# A nanobody against a MoaD/ThiS family protein

The target is a MoaD/ThiS family protein from Nesterenkonia.

Target sequence: MSTLTIRLYAAAADAAGTHELTVQLEKPSRPLAEVLEELSQRGESLQRVCRQSSFLVNGTRTPVEKGTVAAGDVVDVLPPFAGG

Starting nanobody, numbered sequentially along the chain: QVQLVESGGGVVQPGRSLRLSCAASGSIFSSKVMGWYRQAPGKQRELVASIIVISGTTNYADSVKGRFTISRDNSKNTMYLQMNSLKPEDTAVYYCYALSRYRIAPGEYEDYDYWGQGTQVTVSS

Computed backbone of the complex, before any changes:
């Protein structure tokens, strides 16, 4: 069973009700955008936060439209920081 | 105006240590992510180490785990990369990186990627 880990911070964690999710991968790799769409389907609050967030794949800032993820990868969801 | 300035590169023998510094403006030092990348001639730039500012979570490339340490000093607006047990394979230009967030209007923000100019690290006999 192939999985990836999504770590959620601040407003993203609040919206998801957790700081970490595990996503099953049916293929060796998937577009990051598809994984984030699945994440967004968990609720309207999480959808809104994800649209405003930056994403890291294994510590590297990754544009949603260009990224891919594979088994064992870690995705960090970094929402807007409220402070200045 | 310069936002990120690396220093501390040089020529050292294998097995020795270097400490890289990255001086950042206050607004950039409050970034979402800060880190270090490196690039050897003819190769693609690769992540060496990063830190997620809000949580302190770090990420390291497998090739440097246990040898390199990223840290930050808020009093000096400076990020460091302590590089121990250096190997010839660590030879590269090292770049400071920040993913920063600017307020452009009340309630409106933009994210920017910032890169330093690079500092050369050479590990050879």
């Amino acid at each position: 069973m192939s999985t990836l880990t999504i770590r959620l911070y601040a407003a993203a964690a609040d919206a998801a009700g957790t700081h970490e999710l595990t996503v099953q991968l049916e293929k060796p790799s998937r577009p990051l955008a598809e994984v984030l769409e699945e994440l967004s389907q968990r609720g309207e609050s999480l959808q809104r936060v994800c649209r405003q967030s930056s994403f890291l794949v294994n510590g590297t800032r990754t544009p949603v439209e260009k990224g891919t993820v594979a088994a064992g990868d870690v995705v960090d969801v970094l929402p807007p920081f409220a402070g200045g | 105006q310069v936002q990120l300035v690396e220093s501390g590169g040089g020529v050292v023998q294998p097995g020795r240590s270097l400490r890289l510094s990255c001086a950042a403006s206050g607004s950039i030092f409050s970034s979402k992510v800060m880190g270090w990348y490196r690039q050897a001639p003819g190769k693609q730039r690769e992540l060496v180490a990063s830190i997620i500012v809000i949580s302190g979570t770090t990420n390291y490339a497998d090739s440097v785990k246990g040898r390199f340490t990223i840290s930050r000093d808020n009093s000096k607006n400076t990020m460091y990369l302590q590089m121990n047990s250096l190997k010839p394979e660590d030879t590269a230009v090292y770049y400071c990186y920040a993913l920063s967030r600017y307020r452009i209007a009340p309630g409106e923000y933009e994210d920017y990627d910032y890169w330093g100019q690079g500092t050369q690290v050479t590990v050879s006999s």

Every structure here was computed, and every statement about binding rests on a prediction rather than a measurement.

## CDR3 and the target's S54

The first variant swapped G to R at position 107 in CDR3, where the glycine had no steady target contact. Relative to the starting design, the swap made the predicted interaction stronger, and this became the working design. The arginine made no steady contact either, so the contacts did not explain the gain.

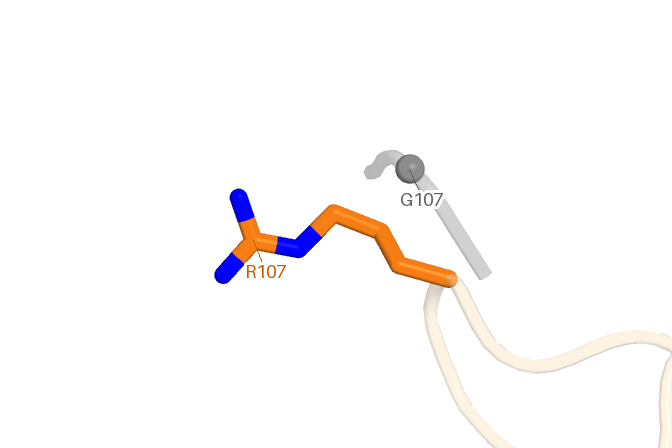
G to R at position 107, with the old binder laid onto the new pose and no target residue near enough to draw; close-ups show old side chains gray, new ones orange and target residues blue. Only one of the repeated predictions is pictured each time, with dashes for its possible hydrogen bonds; some don't hold up in repeat predictions, and the text doesn't count them.

The next swap was D to N at position 111, whose aspartate hydrogen-bonded to the target's S54. Once it was made, the modelled interaction was undermined, and D111 stayed. Asparagine kept the bond, and a few contacts appeared elsewhere. The missing negative charge may have mattered, since the target's R61 lay nearby.

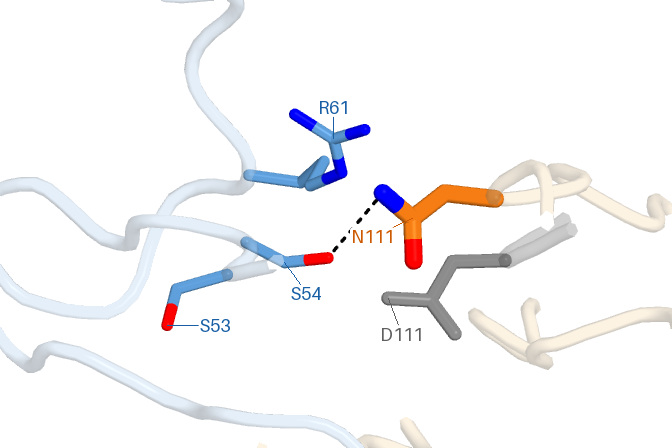
D to N at position 111, with target S53, S54 and R61.

## CDR2 and the target's strands

The binder's I52, which packed against the target's Y9, L56 and D76, was tried as I to M at position 52. The predicted grip loosened sharply, and the swap was dropped. The variant could not be placed reliably on the target. Methionine is hydrophobic too, but its long, flexible chain probably fitted this patch less well than compact, branched isoleucine.

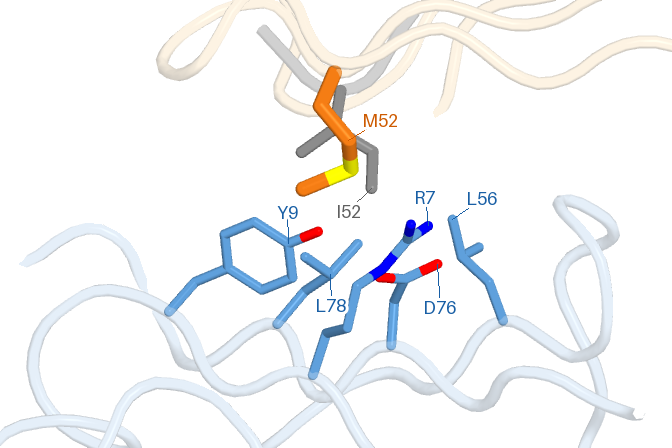
I to M at position 52, laid onto the earlier design's pose, with target R7, Y9, L56, D76 and L78.

Nearby, S to A at position 50 replaced a serine that only grazed the target's G59. This variant showed greatly reduced predicted binding and was set aside. No dependable pose emerged, and so light a contact did not account for so large a loss.

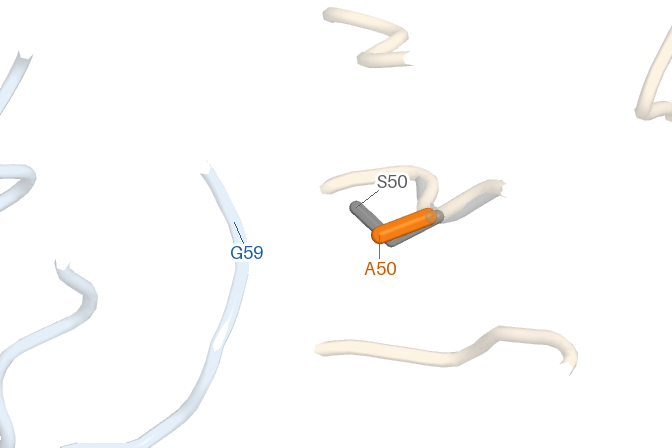
S to A at position 50, laid onto the earlier design's pose, with target G59.

## Around the target's C-terminal loop

In CDR3, R to Y at position 101 replaced an arginine hydrogen-bonded to the backbone of the target's F81. In the working design, the swap appeared favorable to predicted binding and was carried forward. Tyrosine kept a bond to that backbone and also packed against the target's P80 and F81. Aromatic rings sit well against proline and phenylalanine, which likely explained the gain.

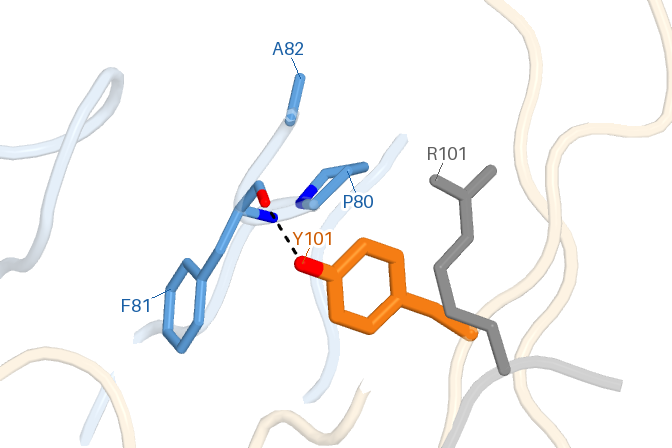
R to Y at position 101, with target P80, F81 and A82.

In CDR1, K to V at position 32 removed a lysine that bonded to the backbone of the target's L78 and lay against L78 and F81. Relative to the working design, the predicted interaction was neither stronger nor weaker, and K32 was retained. Valine touched the target's A82 and G83, while the binder's Y101 traded its F81 contacts for hydrogen bonds to the target's S54 and L78. That rearrangement may have made up for the missing lysine.

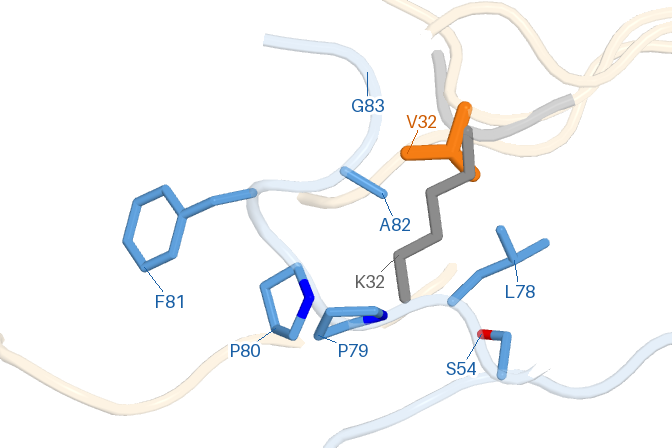
K to V at position 32, with target S54 and L78 through G83.

Back in CDR2, I to K at position 54 changed a residue resting on the target's Y9 and F81. With this swap, the computed interaction was weakened, so it was not kept. Lysine still reached F81 but lost Y9, suggesting that a charged chain was a poor substitute between aromatic rings.

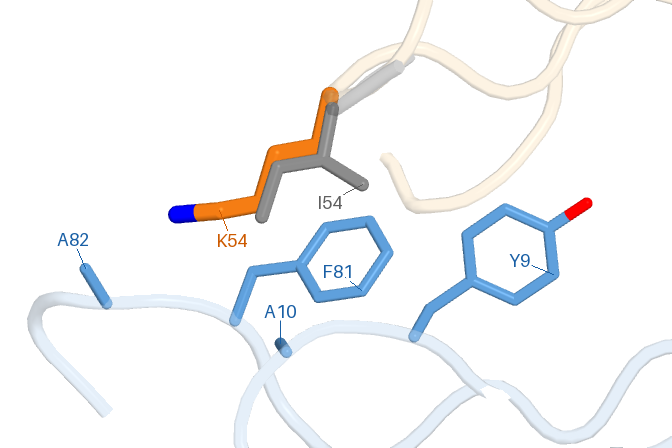
I to K at position 54, with target Y9, A10, F81 and A82.

The same isoleucine, against the target's Y9 and F81, was then swapped I to R at position 54. The predicted grip loosened, and I54 stayed. Arginine packed on F81 and bonded to its backbone, but it too lost Y9. The new hydrogen bond apparently could not replace hydrophobic contact with both rings.

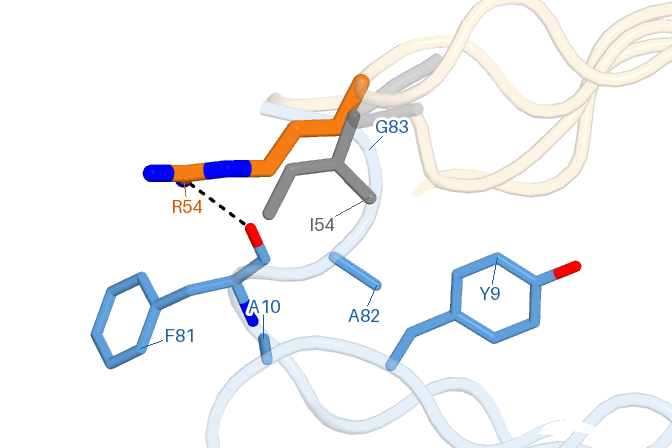
I to R at position 54, with target Y9, A10, F81, A82 and G83.

## The patch around the target's L56

Next came I to H at position 52, where isoleucine covered the target's Y9, L56, D76 and L78. The variant showed much reduced predicted binding and was discarded. Histidine kept all but L78, and the binder's V33 came off the target's L56. Taken with the methionine result, this suggested that the patch needed isoleucine's shape as well as its nonpolar surface.

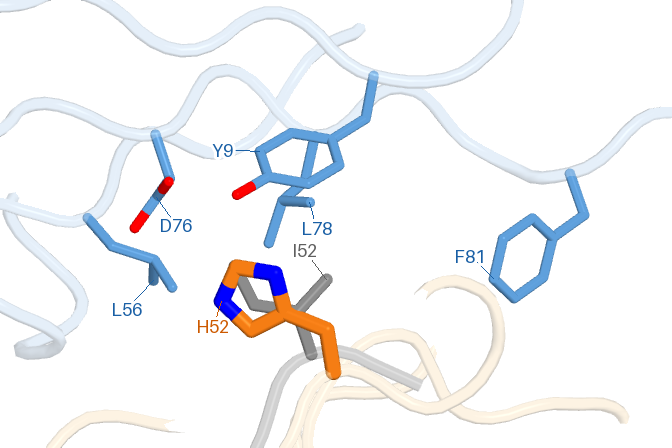
I to H at position 52, with target Y9, L56, D76, L78 and F81.

The serine that brushed the target's G59 was then swapped S to Y at position 50. This proved unfavorable to modelled binding, and the serine remained. Tyrosine packed on the target's L56 and G59 and hydrogen-bonded to D76, but the binder's I52 lost L56 and D76, and its N59 lost the target's G59. The ring seemed to win contacts at its neighbors' expense.

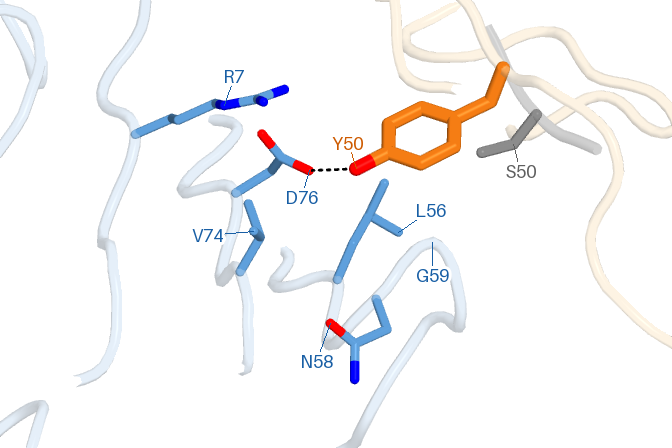
S to Y at position 50, with target R7, L56, N58, G59, V74 and D76.

## Around the target's R61

In CDR3, L to R at position 99 replaced a leucine lying against the target's R61. Compared with the working design, the predicted interaction was far weaker, and L99 was kept. The variant found no reliable pose. A positive charge beside the target's arginine was a plausible cause.

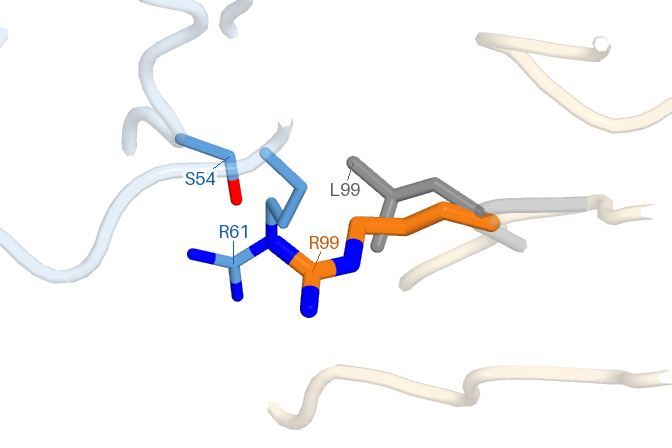
L to R at position 99, laid onto the earlier design's pose, with target S54 and R61.

The swap Y to F at position 97 took the hydroxyl from a tyrosine that only skimmed the target's R61. Once it was made, the predicted interaction was strengthened, and F97 joined the working design. Phenylalanine packed against R61, perhaps because the ring could settle closer without its hydroxyl.

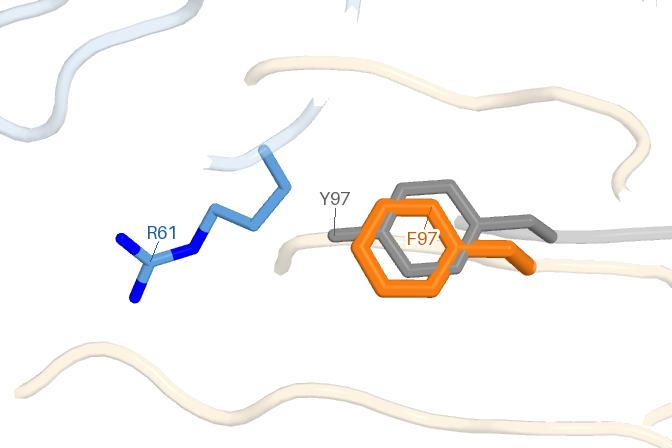
Y to F at position 97, with target R61.

## The target's P80, F81 and Y9

With Y to K at position 101, the binder gave up the ring that packed on the target's P80 and F81 and bonded to the F81 backbone. The modelled grip loosened greatly, and Y101 stayed. Lysine hardly reached either residue, and the binder's K32 and Y109 also lost their packing on the target's P80. The tyrosine probably supported this whole cluster.

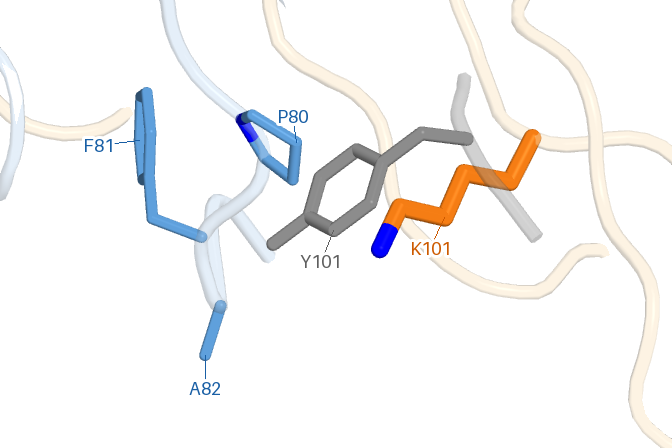
Y to K at position 101, with target P80, F81 and A82.

In CDR2, T to I at position 57 altered a threonine in faint contact with the target's R7 and Y9. The variant showed essentially unchanged predicted binding and was not adopted. Isoleucine did pack on Y9, but this extra contact apparently added little.

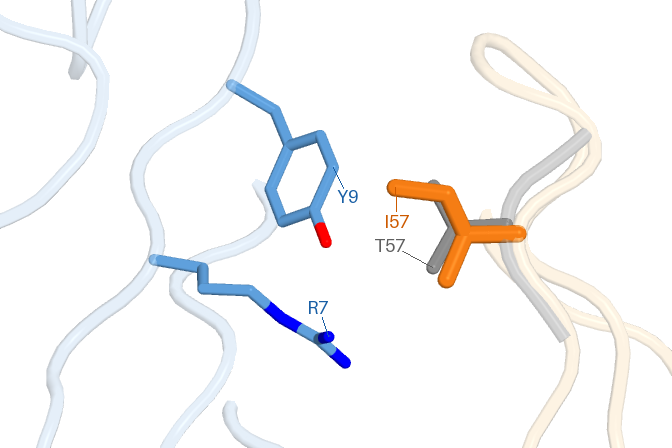
T to I at position 57, with target R7 and Y9.

The next swap was K to H at position 32. Here lysine bonded to the backbone of the target's Q52 and L78 and ran along L78 through F81. The swap appeared unfavorable to predicted binding and was dropped. Histidine bonded to the backbone of the target's P79 and touched P80, while the binder's I52, S55 and Y101 lost packing on the target's L78, Y9 and F81, respectively. Since valine had been tolerated, disturbed neighbors seemed a likelier cause than lost charge.

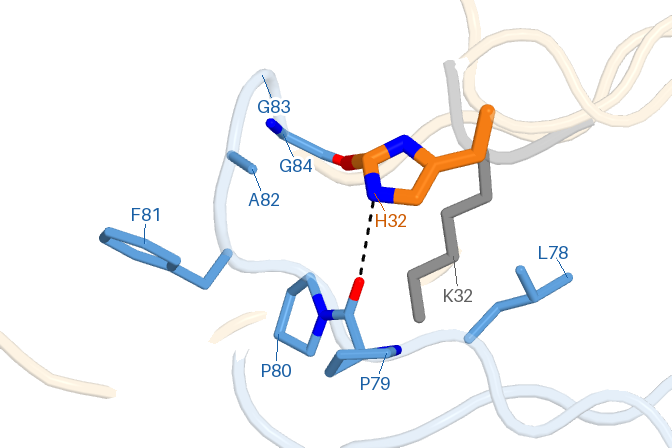
K to H at position 32, with target L78 through G84.

Another variant swapped Y to L at position 101, again removing the ring from the target's P80 and F81. Against the working design, this made the computed interaction weaker, and tyrosine was retained. Leucine held P80 but neither packed on F81 nor bonded to it, and the binder's K32 and Y109 again lost P80. Hydrophobicity alone seemed to supply only part of what tyrosine offered.

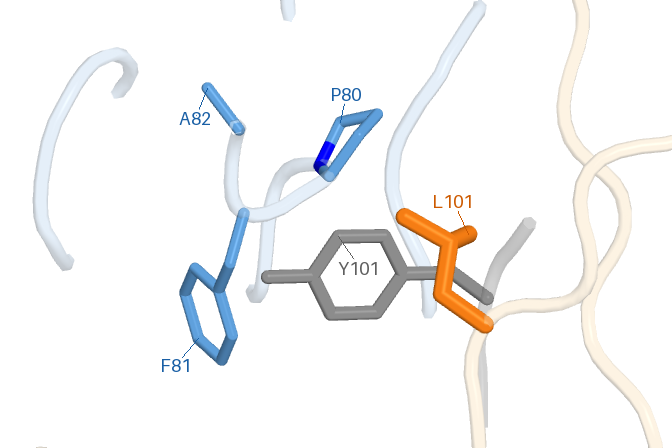
Y to L at position 101, with target P80, F81 and A82.

## The target's G59 and G84

The swap S to G at position 50 removed a serine that was by then hydrogen-bonded to the backbone of the target's G59. With it, the predicted interaction was strengthened, and G50 entered the working design. Glycine made no steady contact, but the binder's D111 gained a salt bridge to the target's R61, while its K32 lost the target's P80. Added backbone freedom may have helped. Small size alone was a poor explanation, as alanine had fared badly in an earlier working design.

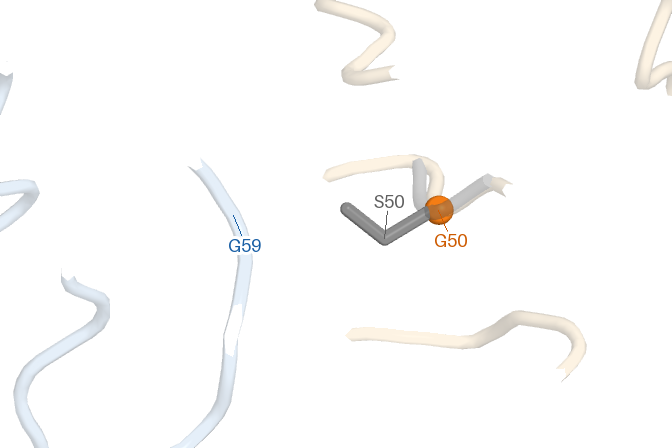
S to G at position 50, with target G59.

In CDR3, Y to N at position 109 replaced a ring packed against the target's P80 and G84. The predicted grip loosened sharply, and Y109 stayed. No trustworthy pose was found, probably because small, polar asparagine could not cover the loop as the ring had.

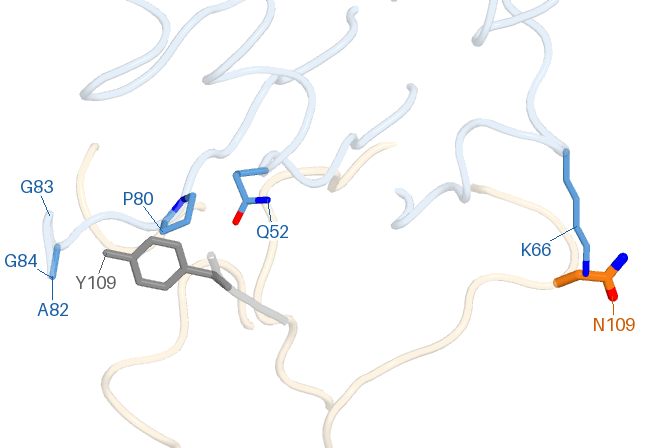
Y to N at position 109, laid onto the earlier design's pose, with target Q52, K66, P80, A82, G83 and G84.

## What the target wants from a binder

The best design carried four swaps: G to R at position 107, R to Y at position 101, Y to F at position 97 and S to G at position 50. It was predicted to bind far better than the start, with a confidently modelled interface.

Final sequence: QVQLVESGGGVVQPGRSLRLSCAASGSIFSSKVMGWYRQAPGKQRELVAGIIVISGTTNYADSVKGRFTISRDNSKNTMYLQMNSLKPEDTAVYYCFALSYYRIAPREYEDYDYWGQGTQVTVSS

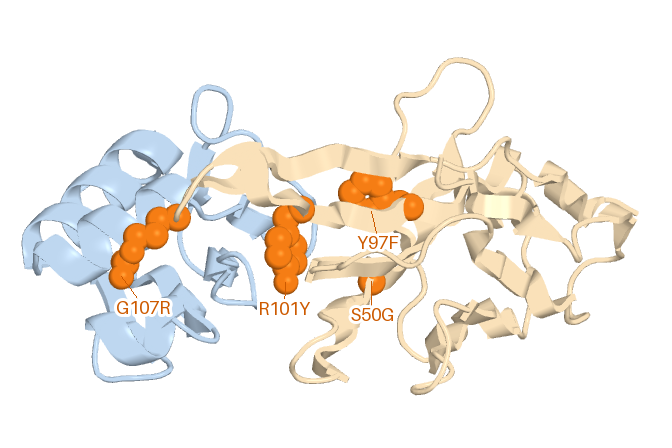
The final complex, target pale blue and binder pale orange, with side chains that differ from the start as orange spheres.

The predictions favored tyrosines at binder positions 101 and 109 against the target's P80 loop, with K32 alongside, though valine was tolerated there. They favored branched, hydrophobic isoleucine at binder position 52, over the target's Y9, L56 and L78, and at position 54, beside its F81. Around the target's R61, they favored nonpolar F97 and L99 on the binder, with its acidic D111 and D113 forming salt bridges, although position 113 was never varied. Binder G50 and R107 were also preferred, for less clear reasons, and R107 ended up near the like charge of the target's R48.

The predictions argued against positive charge at binder positions 54, 99 and 101, and against losing the acid at 111 or the rings at 101 and 109. They also disfavored methionine or histidine at 52, histidine at 32, and alanine or tyrosine at 50. A new contact was no guarantee of better predicted binding, especially when neighboring residues lost theirs.